Designing an antibody Fv against a Sphingobium GCN5-related N-acetyltransferase

A leucine near the target's C-terminus is the landmark of this site: a greasy side chain on a loop, right beside an aspartate. The rest of the site comprises helical surface rich in acidic residues and a short stretch where a strand runs into a loop. The target is a GCN5-related N-acetyltransferase family protein from Sphingobium, possibly just one domain of it.

Target sequence: MDELQNVRDNEGEGRYELEGEGGTAIATYDRRDGALVFTHTQVPKALEGQGIASRLIAGALADVREKGLKVVPLCGFVAGYLDRHPEDQDLLALDAPG

Starting Fv: VH: QVQLVQSGAEVKKPGASVKVSCKASGYTITNYGMSWVRQAPGQGLEWMGVIFTDGSTDYAQKLQGRVTMTTDTSTSTAYMELRSLRSDDTAVYYCARSVARIMGVWGQGTTVTVSS VL: DIQMTQSPSSLSASVGDRVTITCRASEDIDKWLSWYQQKPGKAPKLLIYAASNLLTGVPSRFSGSGSGTDFTLTISSLQPEDFATYYCQQSDSPPTFGQGTKLEIK

Computed backbone of the complex, before any changes:
Amino acid sequence: MDELQNVRDNEGEGRYELEGEGGTAIATYDRRDGALVFTHTQVPKALEGQGIASRLIAGALADVREKGLKVVPLCGFVAGYLDRHPEDQDLLALDAPG
Amino acid sequence: QVQLVQSGAEVKKPGASVKVSCKASGYTITNYGMSWVRQAPGQGLEWMGVIFTDGSTDYAQKLQGRVTMTTDTSTSTAYMELRSLRSDDTAVYYCARSVARIMGVWGQGTTVTVSS
Amino acid sequence: DIQMTQSPSSLSASVGDRVTITCRASEDIDKWLSWYQQKPGKAPKLLIYAASNLLTGVPSRFSGSGSGTDFTLTISSLQPEDFATYYCQQSDSPPTFGQGTKLEIK
Repeated sequence: MDELQNVRDNEGEGRYELEGEGGTAIATYDRRDGALVFTHTQVPKALEGQGIASRLIAGALADVREKGLKVVPLCGFVAGYLDRHPEDQDLLALDAPG
Repeated sequence: QVQLVQSGAEVKKPGASVKVSCKASGYTITNYGMSWVRQAPGQGLEWMGVIFTDGSTDYAQKLQGRVTMTTDTSTSTAYMELRSLRSDDTAVYYCARSVARIMGVWGQGTTVTVSS
Repeated sequence: DIQMTQSPSSLSASVGDRVTITCRASEDIDKWLSWYQQKPGKAPKLLIYAASNLLTGVPSRFSGSGSGTDFTLTISSLQPEDFATYYCQQSDSPPTFGQGTKLEIK
């Protein structure tokens, strides 16, 4: 499970980071009471095609679970990851539409 | 406010096709999957399929080969097309915004009637 | 496909009653189950996901429990607006719904 070891919560910048050779992939979040609202995921071009986004999100969600938080997926990468990983659907924070 | 607004009722003959639209507002349509669910008169809910954020699809086995789901990001609209219609395709068709196959926001429904 | 079986198919109850509806999966789905409420002529409305997670804004008289194959939706004190049809839905694989439970006024 070495690939998940490097995912870090940079609380000061409001983002999870995964460093690679040639750049850092990031998943940016805003805090909400009891939840992280994921708004943007960015992978440097040098790291594309290596599954870095999936590893970053996997590590971020593992940390969210350890911290007892929930996730609001306003980012297609995070939502797409959750679509492929039903074991993480309990992390969702869903609100009634109105 | 997140909202899904569907196209109006349709009456079709057996063998025809129908294409139902679902216009999304209040969010970016490609940030969530879109599921389609139908309900025959007096019956329960039947999942038809989903189009995911990357444009890939997963269709219910019984509908494989007859259904196509697409999105048009320029108009924020999802589409479901059902071909080779039969009388037992008469139903209300719903679109639903989904994540992890949980359907949290629903359109108002589109009645499709298939009769000779 | 995973079959979802609800019990009972219909139920008559009075305002203020405690109501339970069960849902059984044909195989272990962990806790990946949602509950929906549908009133006549309206779209379904999500109430609960992941067996027990209540959507924000859904009244606290609704609760869900269970894991594996056996799940329960409970309404602790039935209100007039709760008369509806309730569906369970598994999200462990390609989704399938239970056949529904119609909750009627006695």

The structures and binding effects below all come from computer prediction, so treat them as plausible estimates that no experiment has checked. Numbering runs sequentially along each chain, with no antibody scheme. Binder residues carry VH or VL, and unprefixed residues belong to the target. Each candidate is made from the current lead and compared with it, beginning with the starting Fv.

The first candidate, VH F52Y/VH M103F/VL D92R, is predicted to be strongly deleterious. In the starting Fv, VH F52 in CDR-H2 rests against D83, VH M103 in CDR-H3 has no stable target contact, and VL D92 in CDR-L3 only grazes P86. The mutant cannot be placed reliably on the target, and with the mutations made together, none can be singled out.

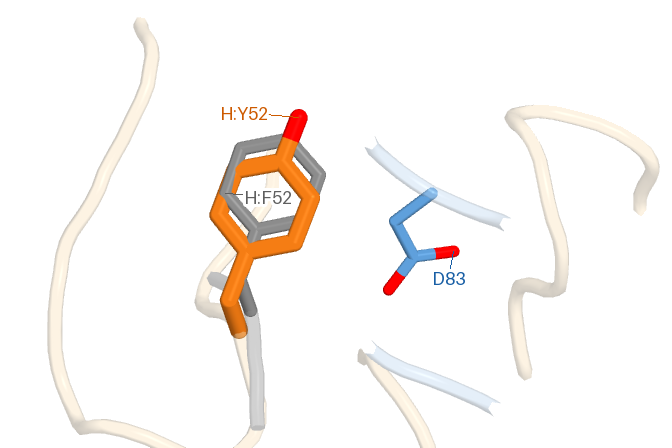
VH F52Y near D83, with the variant overlaid on the earlier pose, the old side chain in gray, the new one in orange and the target in blue. Throughout, dashed lines are the polar contacts of just the one model drawn; the text goes by what most predictions agree on, which may be fewer bonds.

VL W32H, in CDR-L1, is predicted to be deleterious. The tryptophan spreads across P86, E87, Q89 and D90, whereas histidine reaches only P86 and Q89. Neighboring VL K31 also loses its salt bridge to D90. The smaller ring probably gives up useful surface with nothing to compensate.

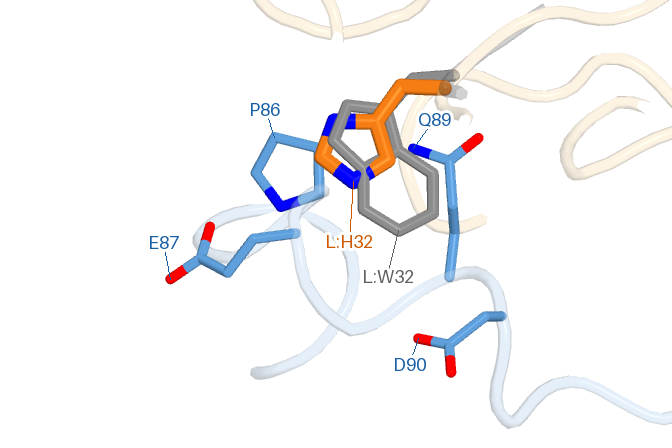
VL W32H with P86, E87, Q89 and D90.

For VL L55Y in CDR-L2, the prediction is strongly deleterious. The leucine nestles against L94, D95 and A96 in the target's tail, and with tyrosine no convincing complex forms. A long, rigid ring may simply not fit there.

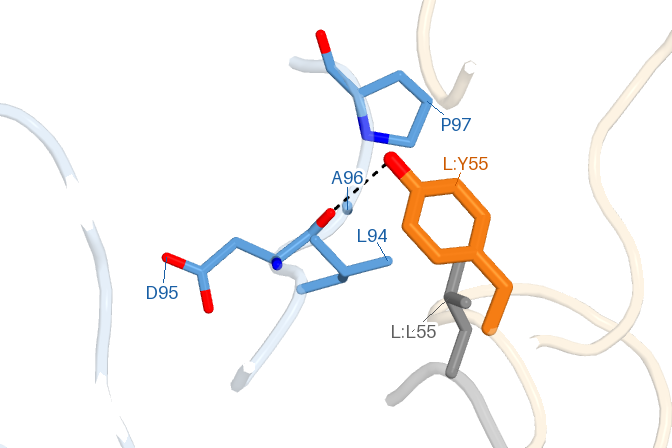
VL L55Y beside L94, D95, A96 and P97.

VL D30S in CDR-L1 comes out as neutral in the prediction. Neither side chain engages the target. A salt bridge appears elsewhere, between VH D54 and R84, without an overall gain, so the starting Fv remains the current lead.

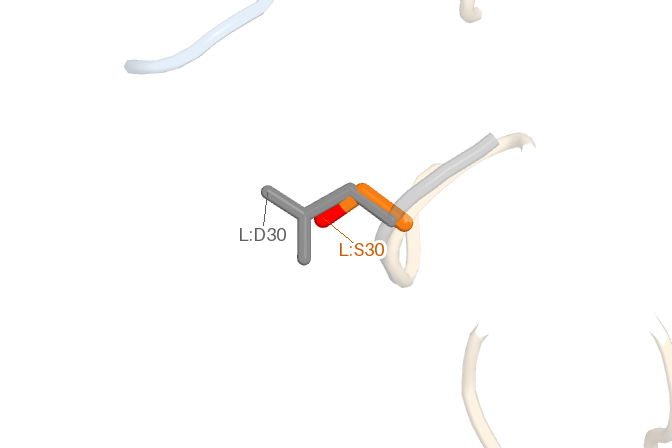
VL D30S, with no target residue close enough to draw.

VH G33S in CDR-H1 is predicted to be beneficial. Glycine makes no lasting contact, and serine just brushes D83. So light a touch explains little, though serine may steady the loop or offer the aspartate a polar neighbor. This candidate becomes the current lead.

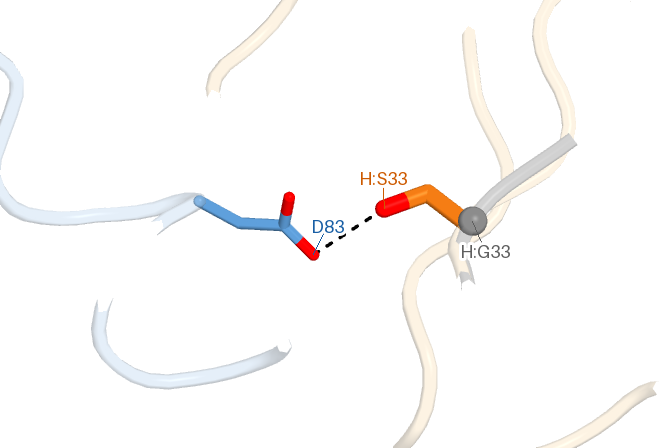
VH G33S next to D83.

With VL L55T, the predicted effect is neutral. Leucine lies against L94 and D95 in the current lead, and threonine keeps both and adds A96. Together with the tyrosine result, this suggests that the position accepts a compact side chain more readily than a bulky one. The mutation is not kept.

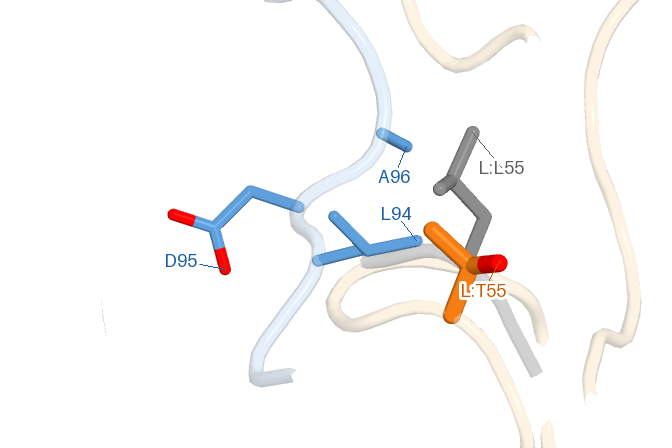
VL L55T with L94, D95 and A96.

The combination VH G104R/VL W32H/VL L55T is predicted to be beneficial. In CDR-H3, a glycine that made no stable contact becomes an arginine that lies along L94 and forms a salt bridge with D95. Arginine suits this pair, having a hydrocarbon stem for the leucine and a positive tip for the aspartate. VL H32 keeps P86 and Q89 and hydrogen-bonds to the P86 backbone, although the contacts with E87 and D90 disappear. VL T55 only skims D95, while the VL T56 backbone gains a hydrogen bond to it.

Since the VL mutations were individually deleterious and neutral in earlier predictions, the arginine is the likeliest source of the gain, but it is not tested alone. All three mutations pass into the current lead.

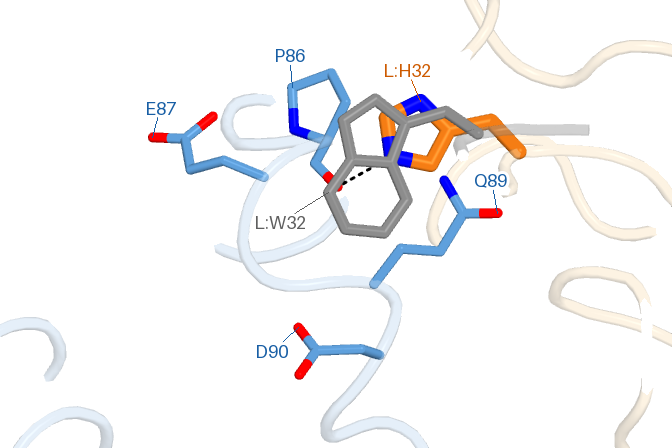
VL W32H, one mutation of this combination, with P86, E87, Q89 and D90.

VL Y49M, at the framework position just before CDR-L2, is predicted to be deleterious. Tyrosine both presses against L94 and hydrogen-bonds to its backbone. Methionine touches L92 and L94 but cannot make that bond, which suggests that hydrophobic contact alone is not enough here.

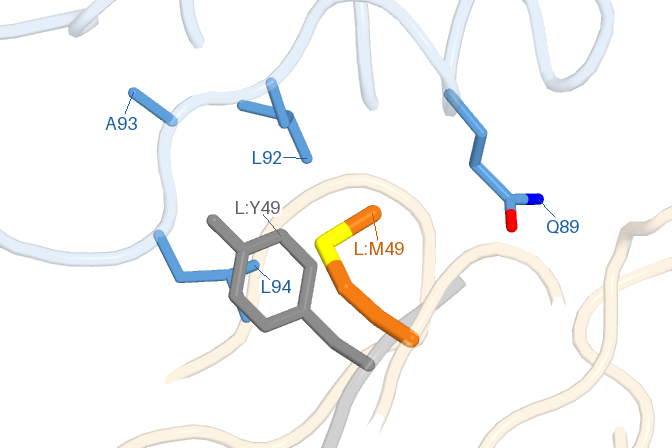
VL Y49M among Q89, L92, A93 and L94.

Next is VH Y32D in CDR-H1, predicted to be strongly deleterious. The tyrosine hydrogen-bonds to the backbone of P73, on the strand, while the much shorter aspartate makes no stable contact. VH N31 also loses its hold on C75 and G76, and a new hydrogen bond from VH S33 to D83 does not make up for it. The tyrosine seems to help position this whole stretch of the loop.

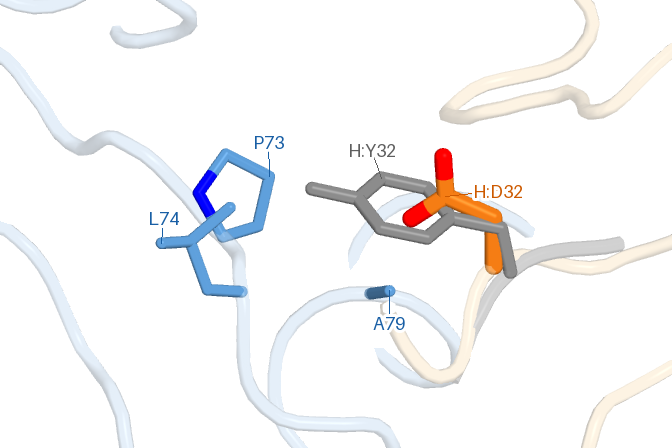
VH Y32D near P73, L74 and A79.

VH S98I/VH R104K/VL Y49P is predicted to be strongly deleterious. It replaces a CDR-H3 serine that grazes D83, the arginine paired with D95 and the tyrosine bonded to L94, and no dependable binding mode remains. Proline is a reasonable suspect, because it removes the tyrosine's hydroxyl and can distort the framework, but the three effects cannot be separated.

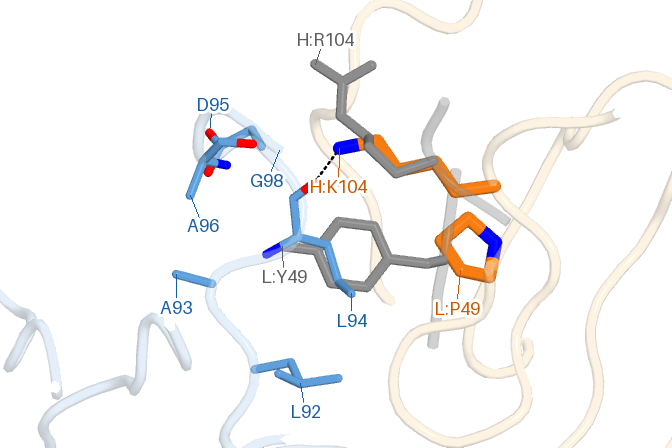
VH R104K and VL Y49P beside the target's tail, including L92, L94 and D95.

Deleterious is the prediction for VH F52G. The phenylalanine ring covers D83, and glycine leaves nothing to contact the target. VH S33 picks up a hydrogen bond to D83, but VH V99 loses A79. The ring probably supplies packing that this polar contact cannot replace.

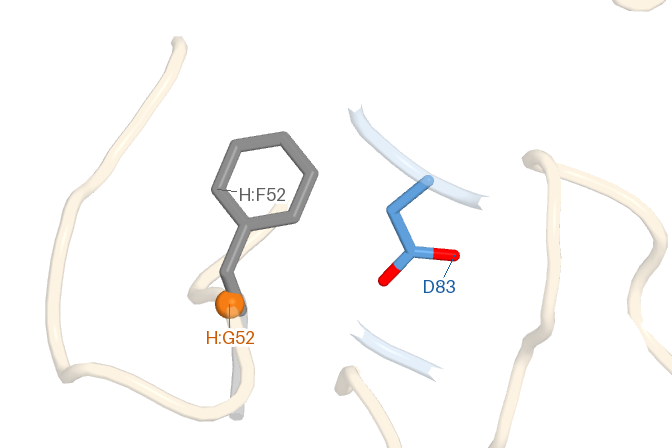
VH F52G beside D83.

VL D92R, this time alone, is predicted to be beneficial. The contacts do not explain it: aspartate grazes P86, arginine has no stable partner, and the backbone hydrogen bonds from VH T53 to G76 and from VL H32 to P86 are lost. One possibility is longer-range electrostatics, since a positive charge replaces a negative one near a surface carrying D83, E87 and D90. The mutation joins the current lead, and the result makes it an unlikely sole cause of the first candidate's outcome.

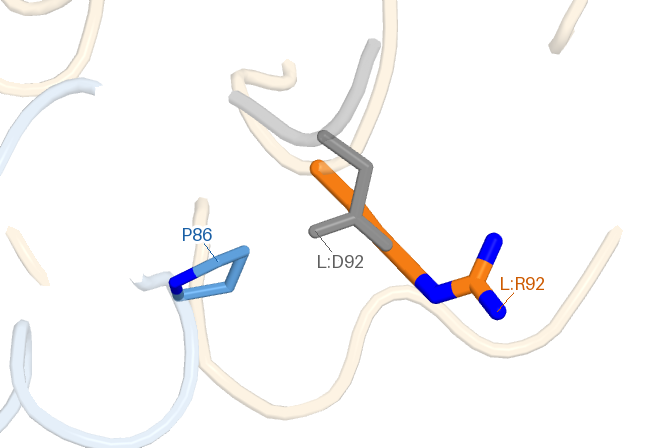
VL D92R near P86.

VL Y49E is predicted to be strongly deleterious. In the current lead, the tyrosine lies against A93 and L94 and retains its hydrogen bond to the L94 backbone. With glutamate, the Fv finds no credible position. Like methionine, glutamate lacks the ring and hydroxyl, and it also brings a charge to a hydrophobic patch near D95, which may be why it fares worse.

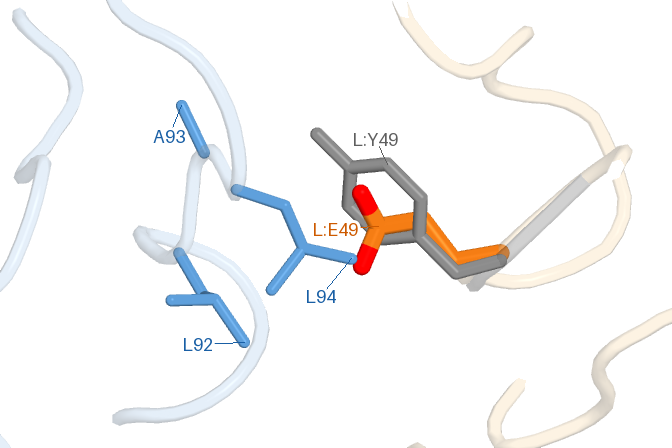
VL Y49E overlaid on the earlier pose, with L92, A93 and L94.

For VH V99A in CDR-H3, the predicted effect is strongly deleterious. Valine sits between A79 on the helix and L92 on the loop, and trimming it to alanine leaves no trustworthy pose. That so small a deletion matters so much suggests the valine is a hydrophobic anchor.

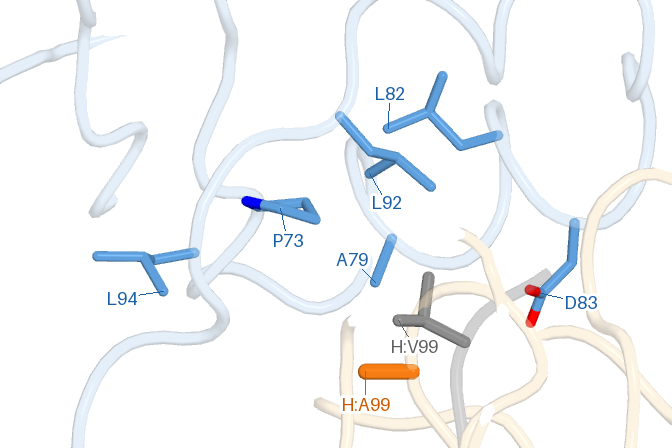
VH V99A surrounded by P73, A79, L82, D83, L92 and L94.

The charge reversal VH R104E is predicted to be deleterious. Glutamate still lies against L94, but the salt bridge to D95 is gone, as is the hydrogen bond from the VL T56 backbone to D95. Because the leucine contact survives, the comparison points to the positive charge as an important part of what arginine provides.

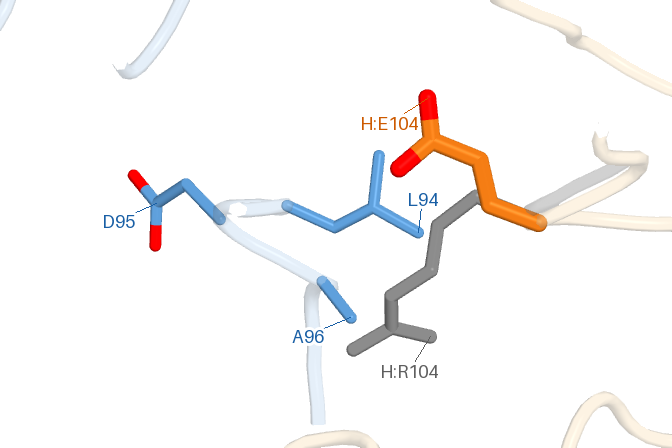
VH R104E with L94, D95 and A96.

VH S33I also changes a position in the current lead that differs from the start, and it is predicted to be deleterious. Where serine brushes D83, isoleucine reaches A79, and VH R101 gains contacts with D83. However, VH N31 loses C75 and G76, and VH Y32 loses its hydrogen bond to P73. The larger side chain probably shifts CDR-H1 off the target's backbone, so serine may be about the right size.

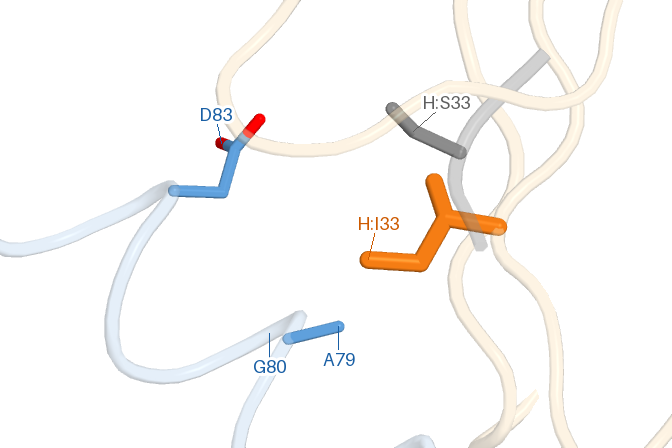
VH S33I near A79, G80 and D83.

VH I102Y in CDR-H3 is predicted to be neutral. Isoleucine only skirts L92 and L94, while tyrosine settles against L92, and VL H32 regains contact with P86. The extra contact brings no clear advantage, so the mutation is left out.

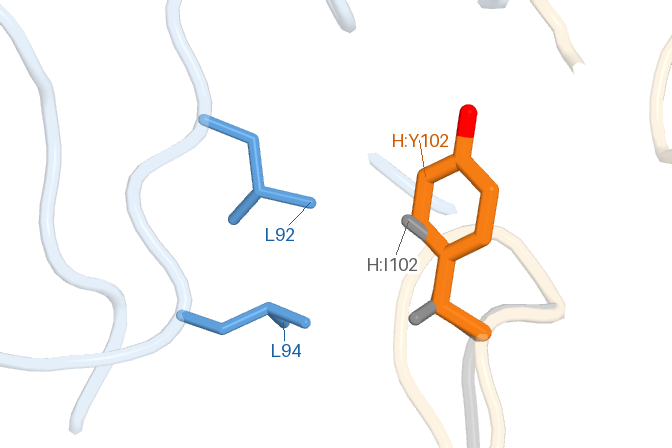
VH I102Y with L92 and L94.

The best design overall is the lead established by VL D92R. It carries VH G33S/VH G104R/VL W32H/VL L55T/VL D92R, has a confidently modelled interface, and is predicted to bind far better than the starting Fv.

Final Fv: VH: QVQLVQSGAEVKKPGASVKVSCKASGYTITNYSMSWVRQAPGQGLEWMGVIFTDGSTDYAQKLQGRVTMTTDTSTSTAYMELRSLRSDDTAVYYCARSVARIMRVWGQGTTVTVSS VL: DIQMTQSPSSLSASVGDRVTITCRASEDIDKHLSWYQQKPGKAPKLLIYAASNLTTGVPSRFSGSGSGTDFTLTISSLQPEDFATYYCQQSRSPPTFGQGTKLEIK

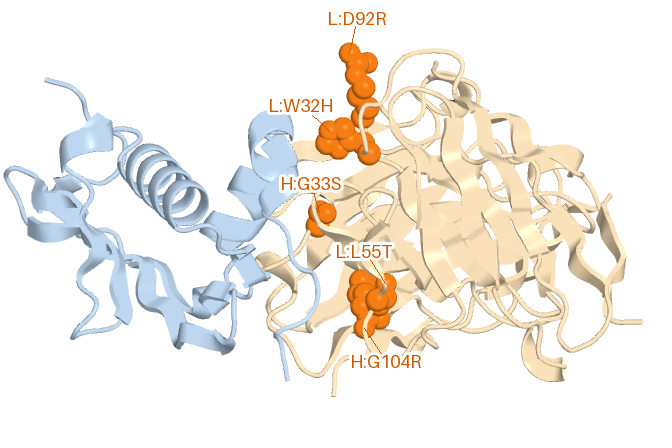
The final complex, with the target in pale blue, the Fv in pale orange and the side chains that differ from the start as orange spheres.

On this target, the predictions favor a binder that holds the C-terminal loop with both packing and polar contacts. L94 is best served by tyrosine at VL 49, which supplies a ring and a hydrogen bond to the backbone. D95 favors a long, positive side chain at VH 104, with VL T56 adding hydrogen bonds. The patch between A79 and L92 calls for a hydrophobic side chain at VH 99, where valine works and alanine appears too small. Across the site, VH N31 and VH Y32 bond to the backbone from P73 to G76, while D83 is met by the ring of VH F52, the backbone of VH A100 and a small serine at VH 33. VL H32 hydrogen-bonds to Q89, though histidine is only supported in combination, and arginine at VL 92 is favored despite having no stable contact.

The predictions argue against acidic residues at VH 32, VH 104 and VL 49, against extra bulk at VH 33 and VL 55, and against cutting back VH F52 or VH V99. VL 30 and VH 102 tolerate the substitutions tried. Above all, they favor preserving the hydrogen bonds from VH Y32 and VL Y49 to the target's backbone, since new contacts elsewhere do not make up for losing them.